Side-chain substitutions in a nanobody against a DUF2203 family protein

The target was a DUF2203 family protein from Chloroflexota, possibly a single domain of it: MERRQFTLDEANALVPWLEETFQRLANMRREQTDAQSRLDELLEHRGSNGSSSSNETMQQAQGNVDRLARLMEEGFQDILAEGIIVRDVATGLVDFPSQREGREVFLCWIRGEEPIDFWHETNRGFAHRQPL

The starting binder was a 122-residue nanobody: QVQLQESGGGLVQAGGSLRLSCAKSGRGYVILRMGWFRQAPGKEREFVAAINLYYGSTNYADSVKGRFTILRDKGMNTAYLQMNSLEPEDTAVYYCAARELFSGRTGEYQFWGQGTQVTVSS

Predicted structure:
């Protein structure tokens, strides 16, 4: 299946949106980790603290974990829908399929870079990227 | 929590075929990759195949390339391992595994099934 090919200008136009999106994903992951920690504490103490550790509190903690997972998946899917290849969600590393001298390459971006300054061959990765 | 349930194991003659299924259930994680590992008696668990549930990219151990195919359903809840041209050396317990979205490029698989026995008789 053919995939979207980005010009440098098209890819650069999406960088502010990617920064915002990865920041939102990182925030949601942090919140989910906190909710999971709360759930773990409630489960650890339920036998010795049953009346004070209500089922509603545990249901709220589980509900938060589940809701954040759905929101994170939606954010990830929004990036995929643009035709962007996400290599690492945690670090915010992506590749944009692009054309260079008549062949497909990847424009390489990691969160914190502006503008996009690097590319690599489709069979290479971040460690082998070259300046534009 | 994510749970993985394998099915489709059994006894088959050399040269035959089997198709393993792994159904994931549960909530709280976005699962990026699902894969298969196997462990023969007296041996270390070894990688067999994996698929990225969103991009569809696959990876295979050299020992199974051309004989095994990993597939996913459109709902991204089930991974399949089609095993053709089975050899006695493929006899093992086959385990399904899953890796979540934030585990990074080198992250370990966090969720494991109980395993299904595949036995290839000569």

Residues are numbered sequentially along each chain, not by an antibody scheme. All structures and binding effects were computed, not measured, and may be mistaken.

The site spanned helices, strands and loops of the target. Its nonpolar residues included L25, M72, F76, L80, I85 and V89, and its polar ones R29, Q32, Q62, D66, E73, R87 and D88. The binder's CDR1 lay along the helical surface around D66 and A69, CDR2 reached from E73 to V86, and CDR3 covered the region between R29 and D88.

Design 1. In the presence of R99K, predicted binding appeared essentially unaffected. Neither arginine nor lysine at this CDR3 position made steady contact with the target, although elsewhere the backbone of binder G28 lost its hydrogen bond to target D66. The starting design was retained.

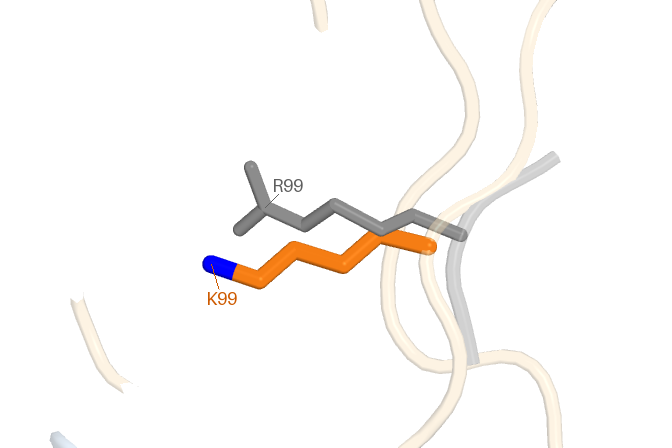
R99K, with no target residue near enough to draw; in the close-ups the old side chain is gray, the new one orange and the target blue. In every panel, a dashed line is a polar contact in that particular model; a bond that most other predictions lack is treated as absent in the text.

Design 2. L101M was expected to strengthen the complex. The CDR3 leucine had packed against target F76 and V89; methionine kept both and also reached M72, while binder R105 gained contact with target R87. A longer, more flexible side chain probably fitted this nonpolar patch more fully. L101M was carried forward.

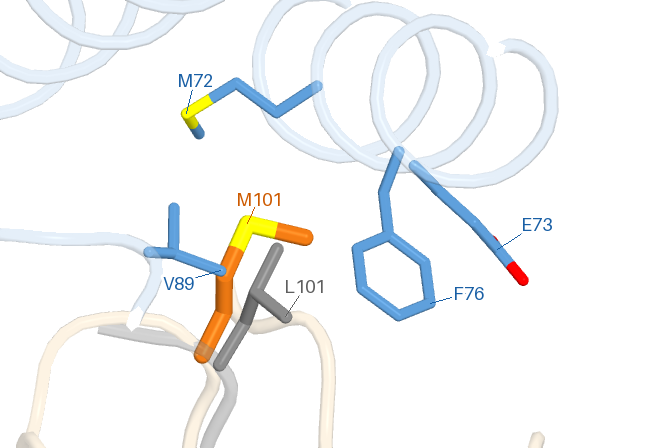
L101M with target M72, E73, F76 and V89.

Design 3. With Y55N on the binder, predicted affinity fell sharply relative to the best design so far. In CDR2, the tyrosine had rested on target F76, L80 and I85 and hydrogen-bonded to the backbone of I84 and V86. Asparagine, apparently too short for either task, only grazed R87 and D88 in an altered pose. The substitution was dropped.

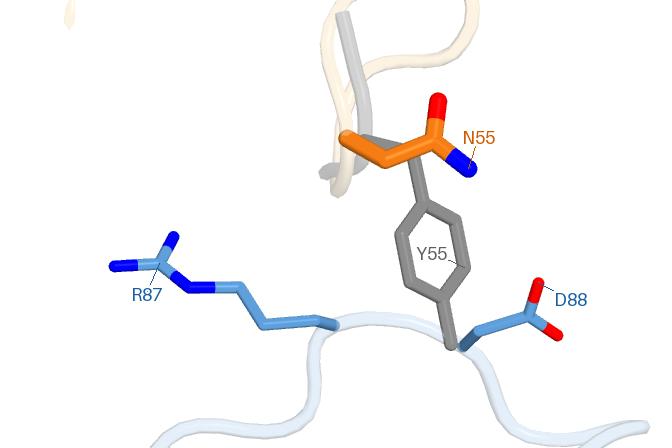
Y55N with target R87 and D88, the earlier binder overlaid on the variant's pose.

Design 4. The G28S variant was predicted to bind more strongly. Serine preserved the hydrogen bond from the CDR1 backbone to target Q32, and its hydroxyl bonded to Q62 and D66, the latter previously held by the glycine backbone. A small polar side chain seemed well matched to these polar helix residues. G28S joined L101M in the best design so far.

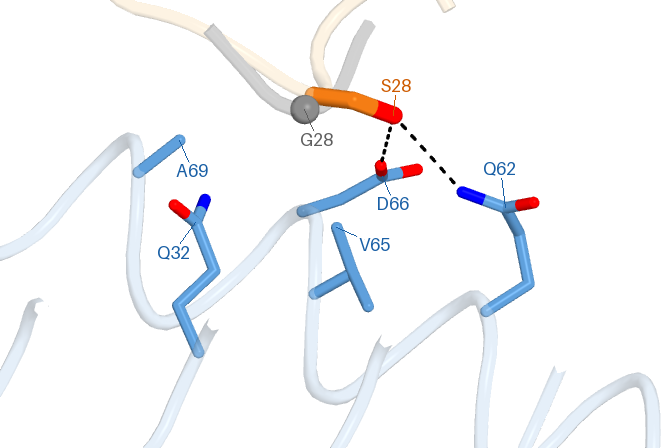
G28S with target Q32, Q62, V65, D66 and A69.

Design 5. In the presence of Y55F, modelled binding was greatly diminished. Phenylalanine lacks only the hydroxyl of tyrosine, yet the residue left target L80, I85 and the I84 and V86 backbone, settling against M72, E73 and F76 with its own backbone bonded to Q32. The hydroxyl therefore seemed to hold CDR2 in place. Tyrosine was kept.

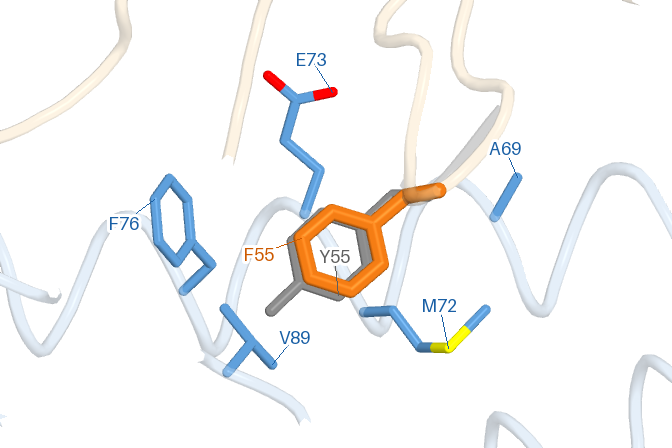
Y55F with target A69, M72, E73, F76 and V89, the earlier binder overlaid on the variant's pose.

Design 6. V30A was expected to weaken the complex severely. The CDR1 valine had packed against target A69 and E73, and with alanine no reliable binding arrangement emerged. The missing methyl groups may have been needed for a close fit against the helix, but the new contacts could not be assessed. Valine stayed.

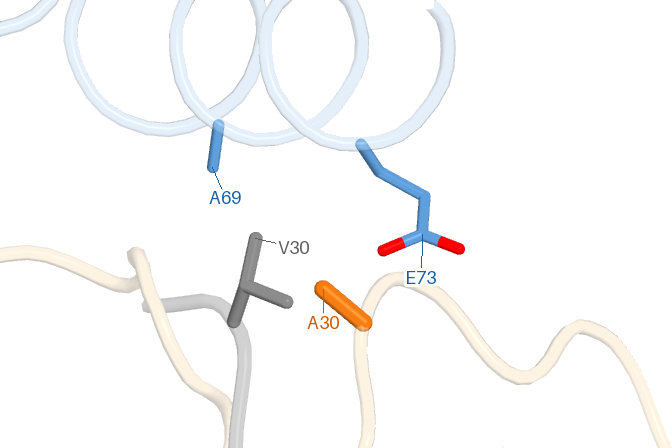
V30A with target A69 and E73.

Design 7. With S28G+F102M, computed affinity decreased. Glycine gave up the hydrogen bonds to target Q62 and D66. In CDR3, phenylalanine had lain among target L25, R29, M72, V89 and A90, whereas methionine held only R29 and V89. Since S28G reversed the gain of design 4, the separate cost of F102M was unknown. Neither was adopted.

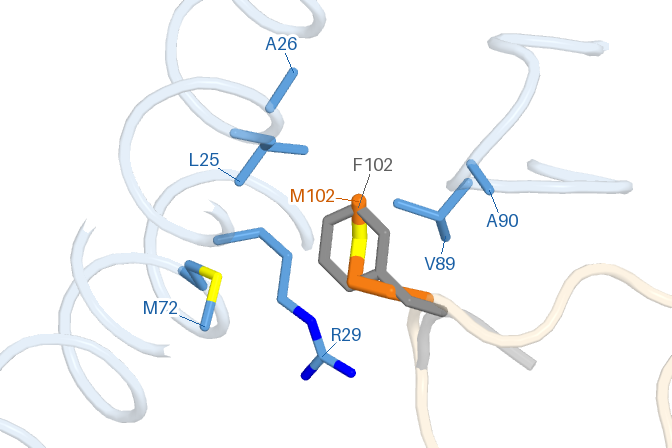
F102M with target L25, A26, R29, M72, V89 and A90.

Design 8. The Y29E variant was predicted to bind far more weakly. The CDR1 tyrosine had only brushed target R29 and A69, and the variant had no dependable pose, so contacts did not explain the loss. Possibly the ring supported the loop, or the new negative charge was unwelcome near target D66 and E73. Y29E was discarded.

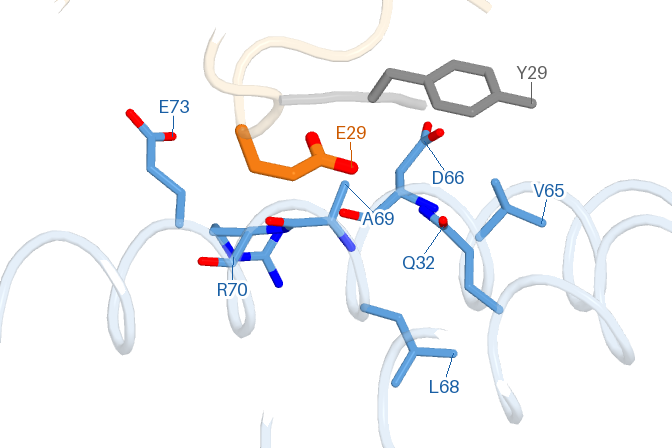
Y29E, overlaid on the earlier design's pose, with target Q32, V65, D66, L68, A69, R70 and E73.

Design 9. In the presence of Y54W, predicted binding was much diminished. Tryptophan at this CDR2 position still packed against target E73, F76 and L80, but lost the tyrosine's contact with Q77 and its hydrogen bond to E73. A larger ring apparently could not make up for a well-placed hydroxyl. Tyrosine was retained.

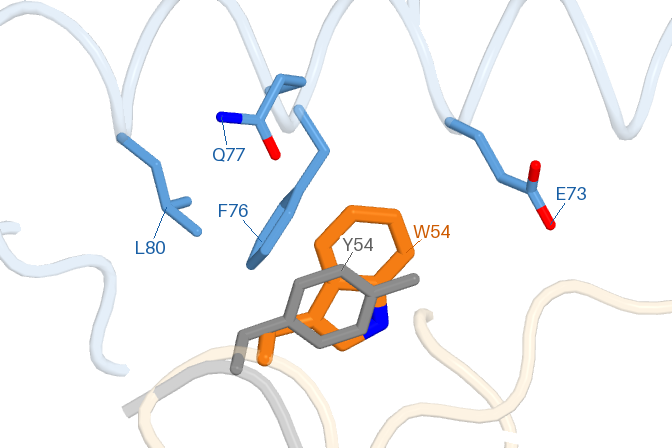
Y54W with target E73, F76, Q77 and L80.

Design 10. Y55L was expected to weaken the complex considerably. Leucine touched target I85 but lost L80, and it could not hydrogen-bond to the backbone of I84 and V86. Together with designs 3 and 5, this suggested that the position needed both the reach of the ring and the hydroxyl at its tip. Y55L was set aside.

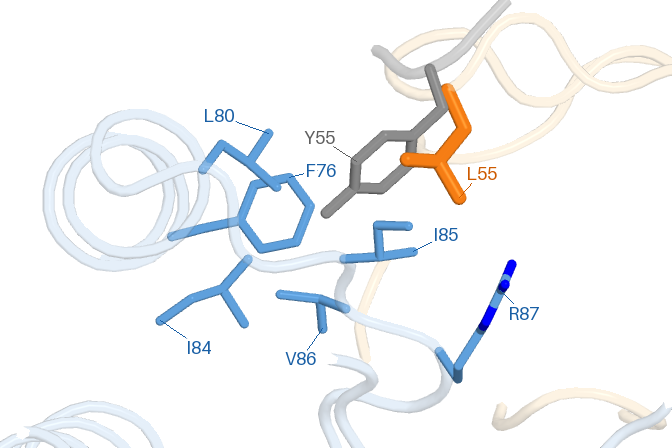
Y55L with target F76, L80, I84, I85, V86 and R87.

Design 11. With S28I+R105D, modelled affinity dropped steeply. Isoleucine lost the serine's hydrogen bonds to target Q32, Q62 and D66. In CDR3, arginine had packed against target R87 and D88, with a backbone hydrogen bond to D88; aspartate hardly met either and may have been repelled by D88. Binder V30 and Y54 also lost packing on target A69 and E73, respectively. The loss could not be apportioned, and both substitutions were dropped.

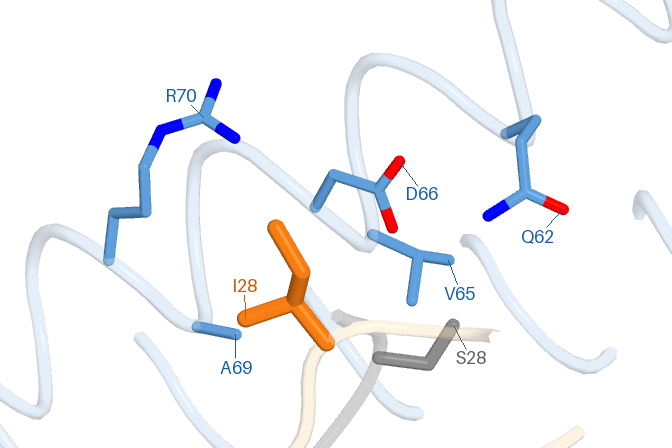
S28I with target Q62, V65, D66, A69 and R70.

Design 12. The G104S+R105P variant was predicted to bind more strongly. The glycine had grazed target D88, while serine made no lasting contact. Proline packed against D88 but gave up the arginine's backbone hydrogen bond and its contact with R87. Contacts thus did not explain the gain; both substitutions restrict the backbone and may have steadied CDR3. They were carried forward as a pair.

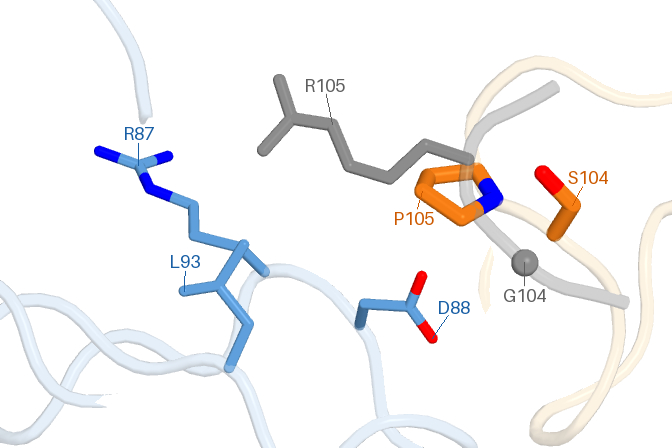
G104S+R105P with target R87, D88 and L93.

Design 13. In the presence of F102R, computed binding was greatly diminished. The pose changed, and the residue left the pocket formed by target L25, R29, M72, V89 and A90. Arginine instead lay against I85, paired its backbone with that of V86 and came close to the like charge of R87. A mostly nonpolar pocket edged by an arginine probably could not accept a positive charge. Phenylalanine stayed.

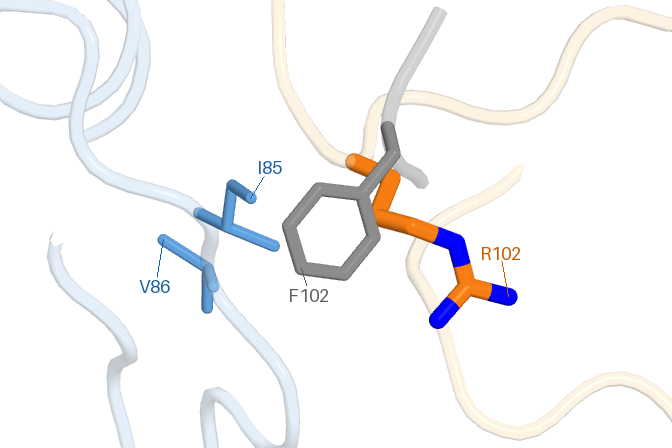
F102R with target I85 and V86, the earlier binder overlaid on the variant's pose.

Design 14. S28K+Y55L was expected to weaken the complex. Lysine kept the backbone bond to target Q32 and exchanged Q62 and D66 for packing on Q36 and V65 and a hydrogen bond to Q36. Leucine retained only L80, and binder R27 lost its salt bridge to target D66. Y55L had been costly by itself in design 10, but the background had since changed, so the effect of lysine remained uncertain. Neither was kept.

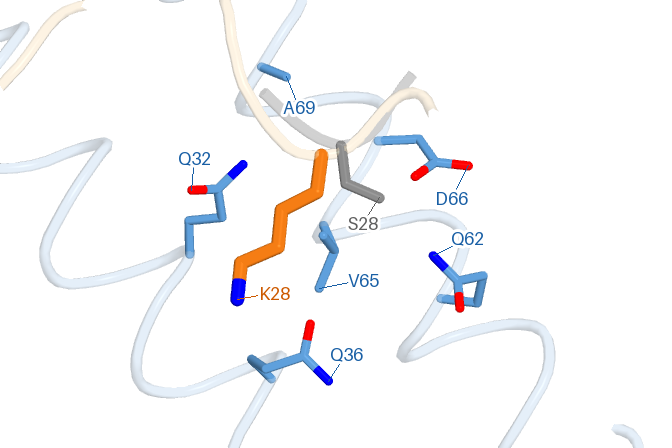
S28K with target Q32, Q36, Q62, V65, D66 and A69.

Design 15. With P105L, predicted affinity decreased. Both residues packed against target D88, so contacts offered no explanation. The result was consistent with proline acting through the shape of the loop, and proline was retained.

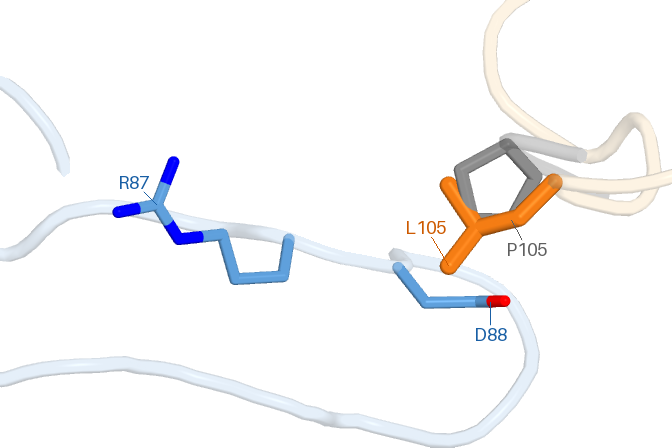
P105L with target R87 and D88.

Design 16. The M101V variant was predicted to bind more weakly. Valine kept target F76 and V89 but fell short of M72, and a new contact between binder Y29 and target Q32 did not compensate. As in design 2, reaching M72 seemed to be the advantage of methionine, which was kept.

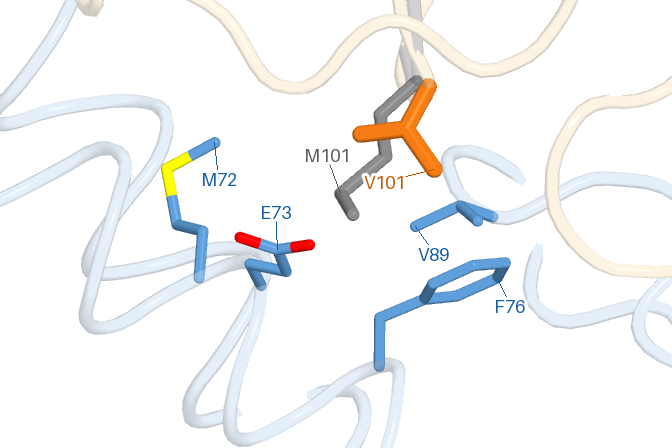
M101V with target M72, E73, F76 and V89.

The best design overall was design 12, carrying G28S+L101M+G104S+R105P. It had a confidently modelled interface and was predicted to bind far more strongly than the starting nanobody.

Its sequence was: QVQLQESGGGLVQAGGSLRLSCAKSGRSYVILRMGWFRQAPGKEREFVAAINLYYGSTNYADSVKGRFTILRDKGMNTAYLQMNSLEPEDTAVYYCAAREMFSSPTGEYQFWGQGTQVTVSS

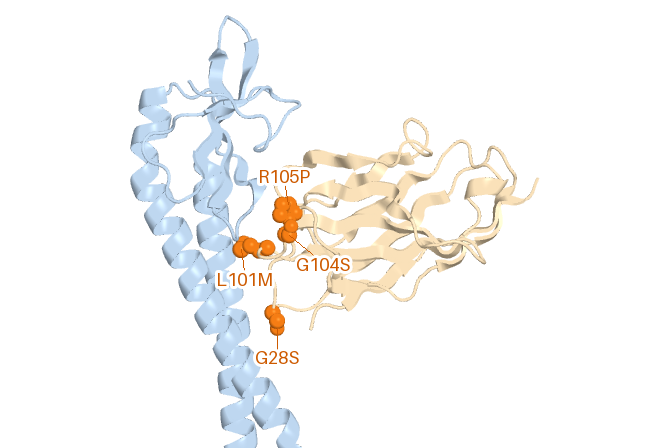
The final complex, with the target pale blue, the binder pale orange and the side chains that differ from the start as orange spheres.

The predictions favored a nonpolar center with precisely placed polar groups around it. In the binder's CDR3, this meant a long, flexible M101 spanning target M72, F76 and V89, and an aromatic F102 in the pocket by L25 and A90. Proline suited position 105, tested alongside S104. In CDR2, tyrosine was preferred at both 54 and 55, with hydroxyls directed at target E73 and the I84 and V86 backbone. In CDR1, the models favored a small hydrogen-bonding serine at 28, valine at 30 and the original tyrosine at 29. Binder R27 and E100 formed salt bridges with target D66 and R29, and binder L32 packed against target F76, but these positions were never varied. The predictions argued against replacing either CDR2 tyrosine, shortening the side chains at 30 or 101, and introducing a negative charge at 29 or a positive one at 102.